# Side-chain swaps in a minibinder for a cyanobacterial protein

The target is a putative restriction endonuclease domain-containing protein from Cyanophyceae.

Target sequence: MTTTTDPKSSVNNLLLNVTNAKLTVTSEYFDQLCIDNPDLRLELTKDRELIVMAPTGGESGRRNLDLATDVNIWNRQTNLGEAFDSSTGYDFTAFGGGKLSPDVSWIEKSRLEGVEIVGFIPIVPDFVIELRSATDNLKSLQEKMLEYQRLGVRLGLLINPKNQQVEIYRLGAATEILESPDSIDCGEVMPGFVLSMSRIW

Starting minibinder: RRYVISSSTLEKLFERYSDIKMYFEGETLNIHMENEDGDKGTLILEPLEEPDKYTATYTNDESLPPIEIDVN

The predicted pose of the binder on its target:
């Protein structure tokens, strides 16, 4: 706290303190909003915008549950990591990102050693799924997927039932769009995992 | 539906209010705020037909100066 005693000639120190304090204050207030509003789904963009997610319908809820179930069945059979559902928050601020909540995510086991996951998860997941609900703006979700890719997520799926498409986001690759696929082979990141789309379409 | 609150609006609200409660009535987002002195503010976000667009209505107790709220 240097706001009242620092001369303006300390510009580099002041800029670092103001920038860090501003980010910390917004991040702390975001955390407090989550504590005070536990029934809401909140996100913070890398540009410090607060996103408040409206409730979704039962169809999206069922689809999210099916997706998370399939990932977690595979994970429990292989014991290769941990899967997380849509209530999970990630803190990407150490990586220049925001605080986001993928609908489904998975982290390889060795990357969780020594990592505190009681609160927001402070590392980048290996795999994410975002499911588009009927009221979600597609461009906004595509931007979110590109942000996951920039942060280092190895495989991201944007599942779009409205258009019957899956968009695949891989590190170092252009986005691939599949029309009405029967399944998605996630094996390059999640050995032996093939995500069936039969319960989603 | 997503409601996006800009960083400048977020900063203004957090500088003024210490207690912020949010709830939905249908698709309408209601935000009720209070400072340590009990002065209150209300921000109501109502969805528009365009995706991620909404109208915003902000009011606060007359004891507080007005704030301009950036909208989506």
């Amino acid at each position: 706290m240097t706001t009242t005693t620092d001369p303006k000639s300390s510009v580099n120190n002041l800029l670092l303190n103001v920038t860090n304090a501003k980010l910390t204050v917004t991040s702390e207030y975001f955390d407090q909003l989550c504590i005070d509003n536990p029934d809401l789904r909140l996100e913070l963009t890398k540009d410090r915008e607060l996103i408040v997610m409206a409730p979704t319908g039962g169809e999206s809820g069922r689809r999210n549950l099916d997706l998370a179930t399939d990932v977690n069945i595979w994970n429990r059979q292989t014991n290769l990591g941990e899967a997380f559902d849509s209530s999970t928050g990630y803190d990407f601020t150490a990586f220049g990102g925001g605080k986001l909540s993928p609908d489904v995510s998975w982290i390889e086991k060795s990357r969780l050693e020594g990592v505190e996951i009681v609160g927001f998860i402070p590392i980048v997941p290996d795999f994410v799924i975002e499911l588009r609900s009927a009221t979600d703006n597609l461009k906004s979700l595509q931007e979110k997927m590109l942000e996951y890719q920039r942060l280092g997520v190895r495989l991201g799926l944007l599942i779009n039932p409205k258009n019957q498409q899956v968009e695949i986001y891989r590190l170092g690759a252009a986005t691939e769009i599949l029309e009405s696929p029967d399944s998605i082979d996630c094996g390059e990141v999640m050995p032996g995992f093939v995500l069936s789309m039969s319960r989603i379409w | 539906r997503r409601y996006v609150i800009s960083s400048s609006t977020l900063e203004k609200l957090f500088e003024r209010y210490s207690d912020i409660k949010m709830y939905f009535e249908g698709e309408t987002l209601n935000i009720h705020m209070e400072n340590e002195d009990g002065d209150k503010g209300t921000l109501i976000l109502e969805p528009l037909e365009e995706p991620d667009k909404y109208t915003a209505t902000y009011t606060n107790d007359e004891s507080l100066p007005p704030i301009e709220i950036d909208v989506n």

Every structure and binding outcome below is a prediction, with no experimental measurement behind it.

## The binder's first and second strands

The model says F24→W weakens the interface. In the starting design, our first incumbent, F24 on the binder's second strand rests against target L40, V52, M53 and A54. The mutant cannot be placed reliably, so its contacts are unknown, but the larger indole may be too much for this hydrophobic spot.

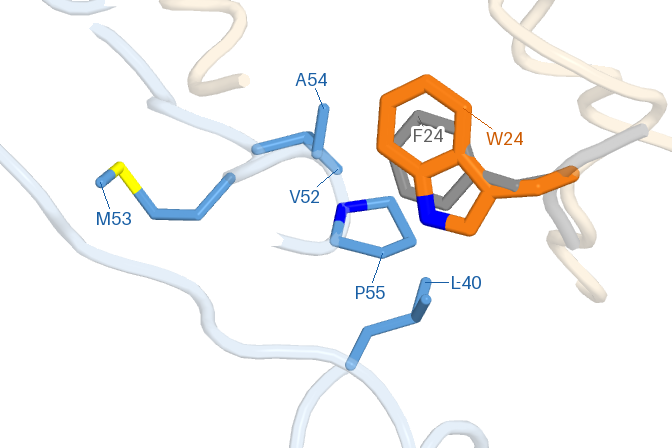
F24→W overlaid on the earlier pose by target L40, V52, M53 and A54, with the old side chain gray, the new one orange and target residues blue. In every panel, a dashed line is a polar contact in that particular model; the text goes by what most predictions agree on, which may be fewer bonds.

For Y3→D against the incumbent, the predicted advantage goes to the incumbent. Y3, on the first strand, hydrogen-bonds backbone to backbone with target V52, and the mutant's docking is uncertain. Aspartate could make the same bond, but it is a poor strand former and may unsettle the pairing.

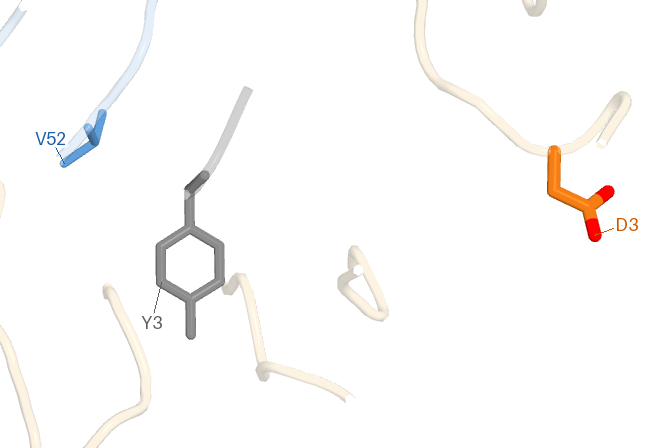
Y3→D overlaid on the earlier pose beside target V52.

I5→R is predicted to reduce affinity. Further along that strand, I5 meets target L50 through both backbone hydrogen bonding and side-chain contact. No dependable binding mode emerges with arginine, plausibly because a long, charged side chain makes a poor partner for leucine.

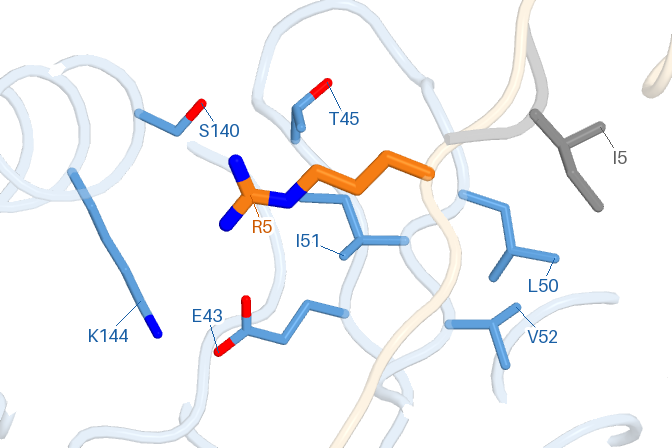
I5→R overlaid on the earlier pose near target L50, I51 and V52.

## The helix and its surroundings

With S7→A + I67→L, the modelled grip on the target tightens. Helix position 7 touches target R48 before and after, while loop position 67 stays off the interface. Alanine's preference for helices could help, though this mutant alone cannot separate the swaps. Both carry forward.

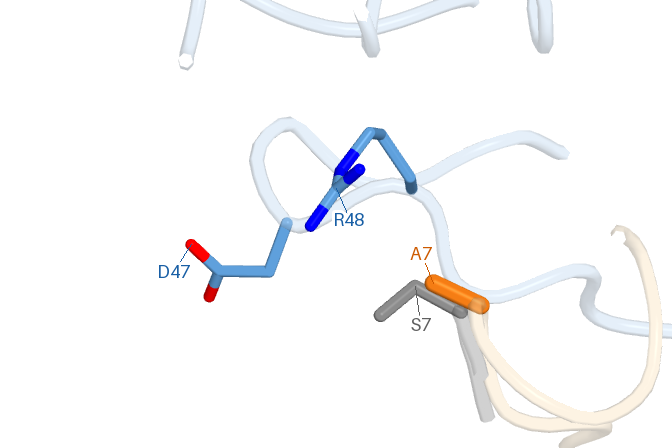
S7→A beside target D47 and R48.

Here's the takeaway for R16→M: predicted binding improves. Neither side chain at this helix position makes lasting contact with the target, so the contacts don't explain the gain. M16 joins the incumbent.

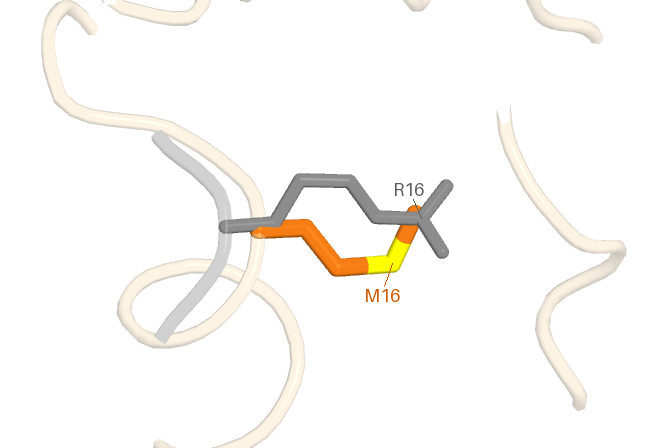
R16→M, with no target residue close enough to draw.

The I5→A + L29→F mutant is expected to bind far less tightly than the incumbent. I5 normally lies against target L50, and L29, on the binder's third strand, against target V52. The mutant has no trustworthy placement. Alanine could leave a gap and phenylalanine could crowd its neighbours, but either might be responsible.

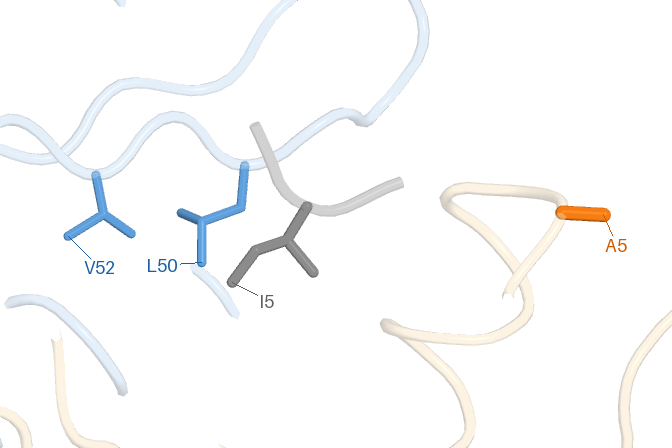
I5→A overlaid on the earlier pose by target L50 and V52.

According to the model, L10→S weakens the interface severely. L10 reaches from the helix to target L50, and with serine the complex is no longer well defined. A small polar side chain probably leaves that greasy surface poorly covered, and may destabilize the helix too.

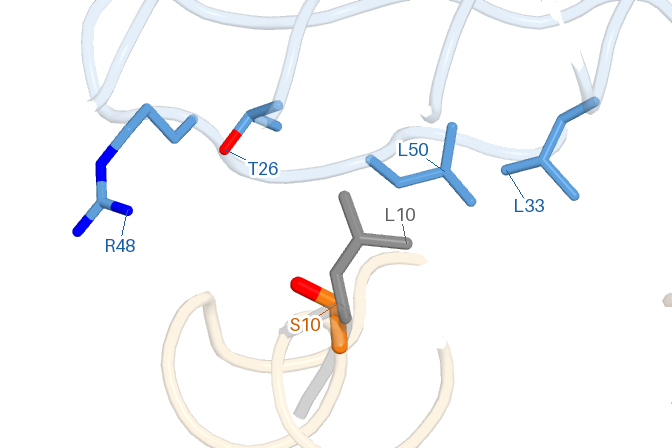
L10→S overlaid on the earlier pose near target T26, L33, R48 and L50.

## Where the second strand and helix meet the target

Set M22→F against the incumbent, and the incumbent has a large predicted advantage. Binder M22, on the second strand, nestles among target N37, L40, L42 and V52, with a backbone hydrogen bond to N37. The mutant's position is unreliable. Methionine can bend to fit an irregular pocket, which a rigid ring may be unable to do.

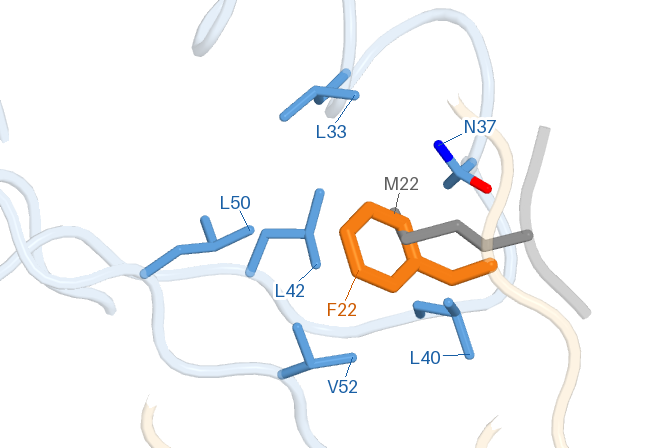
M22→F among target L33, N37, L40, L42, L50 and V52.

F14→K + I20→K is predicted to cut affinity sharply. F14 on the helix covers target Y29 and L33. I20 on the second strand also touches L33, and its backbone bonds to target N37. The model finds no convincing arrangement with the lysines. Putting charges on this hydrophobic surface is the likely problem, though I can't divide the blame.

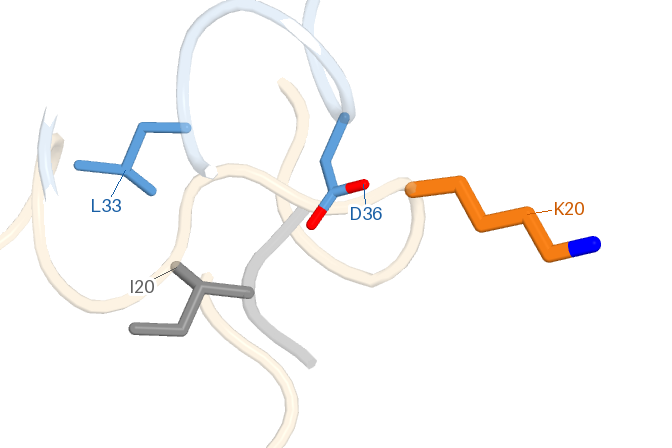
I20→K overlaid on the earlier pose beside target L33 and D36.

The computed grip of E11→N + I20→M loosens greatly. On the helix, E11's salt bridge with target R48 gives way to a hydrogen bond from N11 to target T26, which binder F14 now touches too. M20 keeps isoleucine's contact with L33 and its backbone bond to N37. The lost charge pair is a suspect, but methionine could also fit less well while touching the same residues.

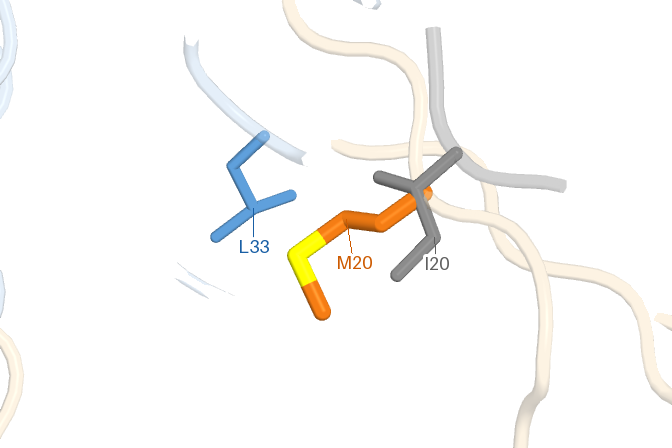
I20→M beside target L33.

The verdict on A7→S is that predicted binding deteriorates. Serine touches target R48 just as alanine does, while binder E11 switches its salt bridge from R48 to target K22. This reversal isolates position 7 and suggests that alanine contributed to the earlier gain, perhaps by steadying the helix. A7 stays.

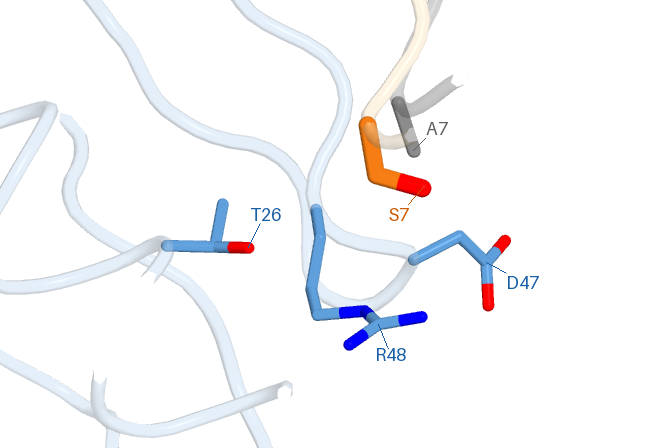
A7→S near target T26, D47 and R48.

## The strands and the loop by target S140

In the model, Y3→K + D52→S binds far less tightly than the incumbent. Y3 supplies backbone pairing with target V52, and the binder's loop residue D52 hydrogen-bonds to target S140. The mutant's binding mode is unresolved. Both replacements tried for Y3 are charged, so its ring may matter, but the D52 swap clouds that reading.

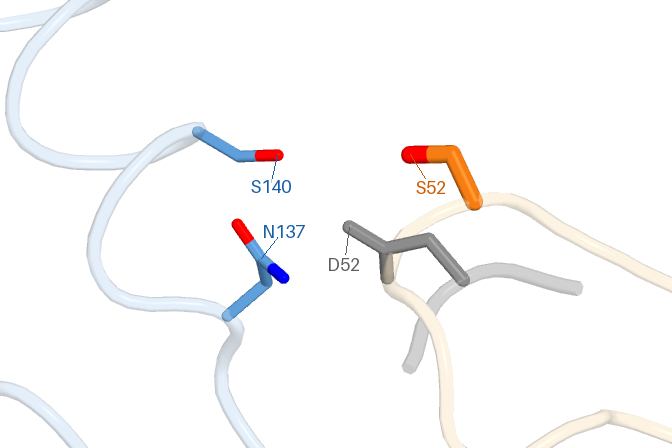
D52→S overlaid on the earlier pose by target N137 and S140.

The model has R2→T + E11→M weakening the interface drastically. R2, on the first strand, lies along target I51 and M53 and hydrogen-bonds to S140, while E11 pairs with target R48. There is no reliable complex to inspect. Threonine lacks arginine's reach and methionine cannot form a salt bridge, so either could hurt.

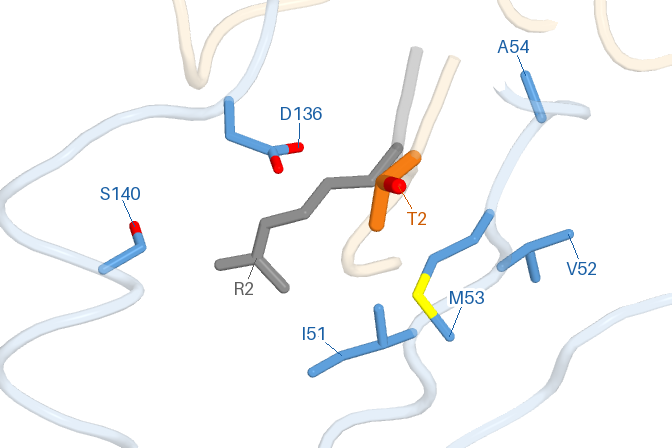
R2→T overlaid on the earlier pose near target I51, M53 and S140.

M22→T versus the incumbent comes out heavily in the incumbent's favor, by prediction. The side chain that sits among target N37, L40, L42 and V52 becomes short and partly polar, and the docking becomes uncertain. With phenylalanine also faring badly, the pocket seems to select for shape as well as hydrophobicity.

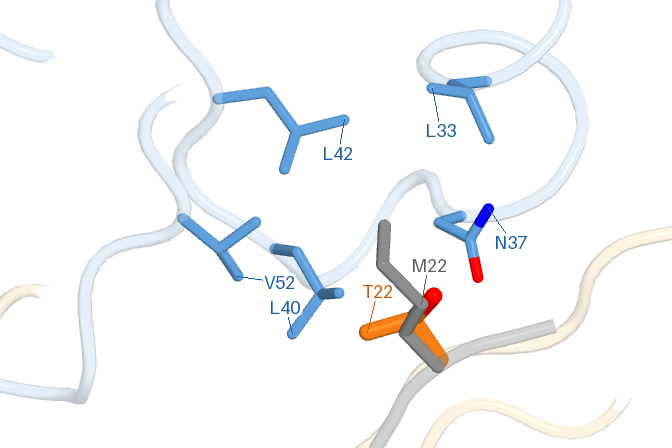
M22→T overlaid on the earlier pose among target L33, N37, L40, L42 and V52.

## The binder's periphery and the central patch

D37→K is predicted to enhance affinity. This binder loop position has no persistent target contact with either residue. Reversing the charge might alter long-range electrostatics or the binder's own stability, but no direct interaction accounts for the result. K37 is kept.

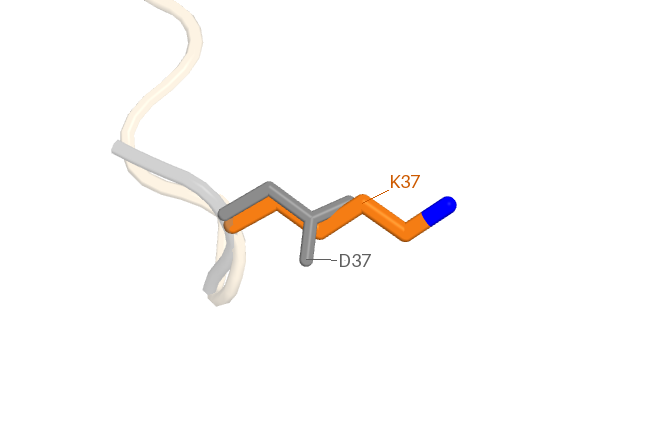
D37→K, with no target residue within drawing range.

The predicted hold of E34→K + E50→D on the target tightens. Binder positions 34, on the third strand, and 50, in a loop, remain out of steady contact, and binder D52 actually loses its hydrogen bond to target S140. The contacts offer no explanation, and neither swap can be credited alone. This mutant becomes the incumbent.

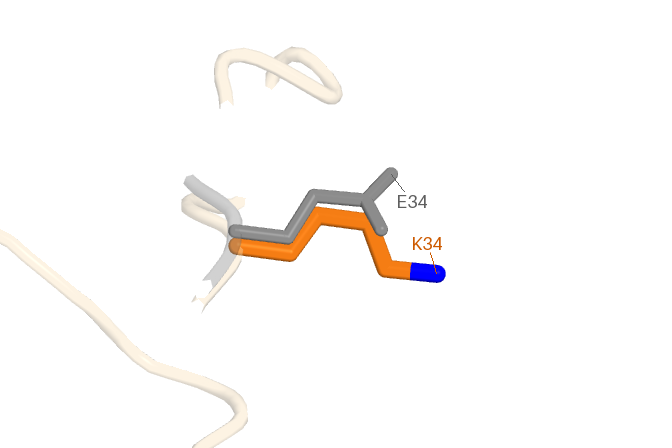
E34→K, with no target residue near enough to show.

For L10→F + M22→L, the upshot is that predicted binding deteriorates. Where L10 touches target L50, F10 also reaches T26, Y29, F30, L33 and L44. L22 keeps the backbone bond to target N37 and touches L40 and V52, but gives up methionine's side-chain contacts with L33, N37 and L42. Elsewhere, binder R2 gains a hydrogen bond to target S140, and binder K21 trades resting against target D36 for a bond to its backbone.

The ring's wider reach does not yield a better design here. A less filled pocket at position 22 would fit the other swaps there, though F10 could also be crowding the interface.

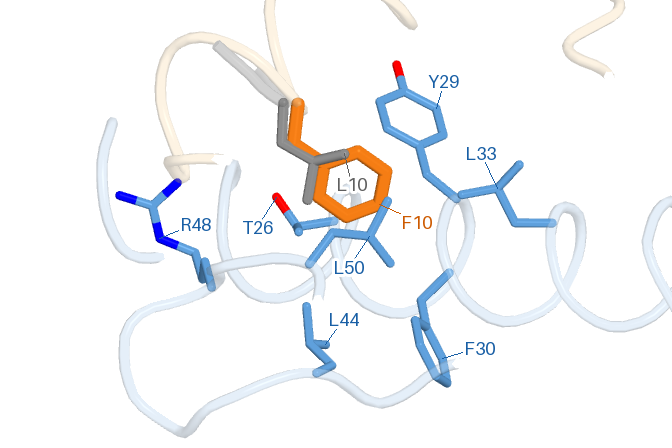
L10→F among target T26, Y29, F30, L33, L44 and L50.

## The whole interface

The best design carries S7→A + R16→M + E34→K + D37→K + E50→D + I67→L. It is predicted to bind far better than the start, and its interface is modelled with confidence.

Final sequence: RRYVISASTLEKLFEMYSDIKMYFEGETLNIHMKNEKGDKGTLILEPLEDPDKYTATYTNDESLPPLEIDVN

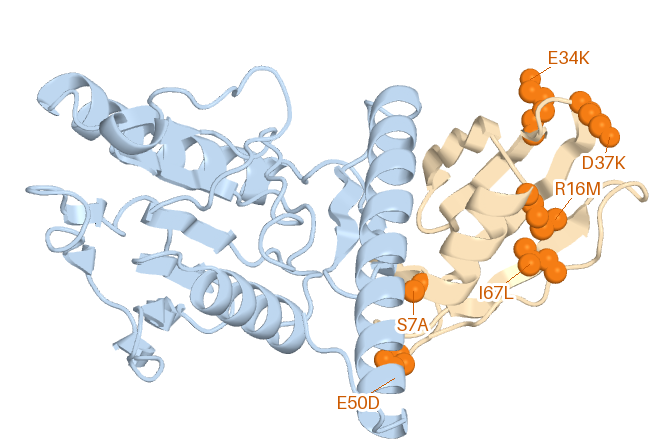
The final complex, with the target pale blue, the binder pale orange and side chains that differ from the start as orange spheres.

The predictions favor a binder that pairs a strand with the target's L50 to A54 stretch, through the backbones of R1, Y3 and I5, and covers the neighbouring hydrophobic surface. That means aliphatic I5 and L10 against target L50, aromatic F14 against Y29 and L33, and I20 against L33. Flexible M22 suits the pocket of L33, N37, L40, L42 and V52, with F24 and L29 also covering V52. Some of these preferences rest only on paired swaps.

At the rim, they favor alanine over serine at binder position 7, beside target R48. Keeping the long R2 along target I51 and M53 looks prudent, as does keeping acidic E11 and D52. The case for those acids is weaker: neither is tested alone, and in the final model E11 has no steady salt bridge while D52 bonds to target N137.

The models argue against charged or small polar residues on the hydrophobic patch, aspartate at position 3, and bulkier rings at 22 or 24. Apart from A7, every retained swap lies outside direct contact, so the predictions favor preserving the central fit and exploring the binder's periphery.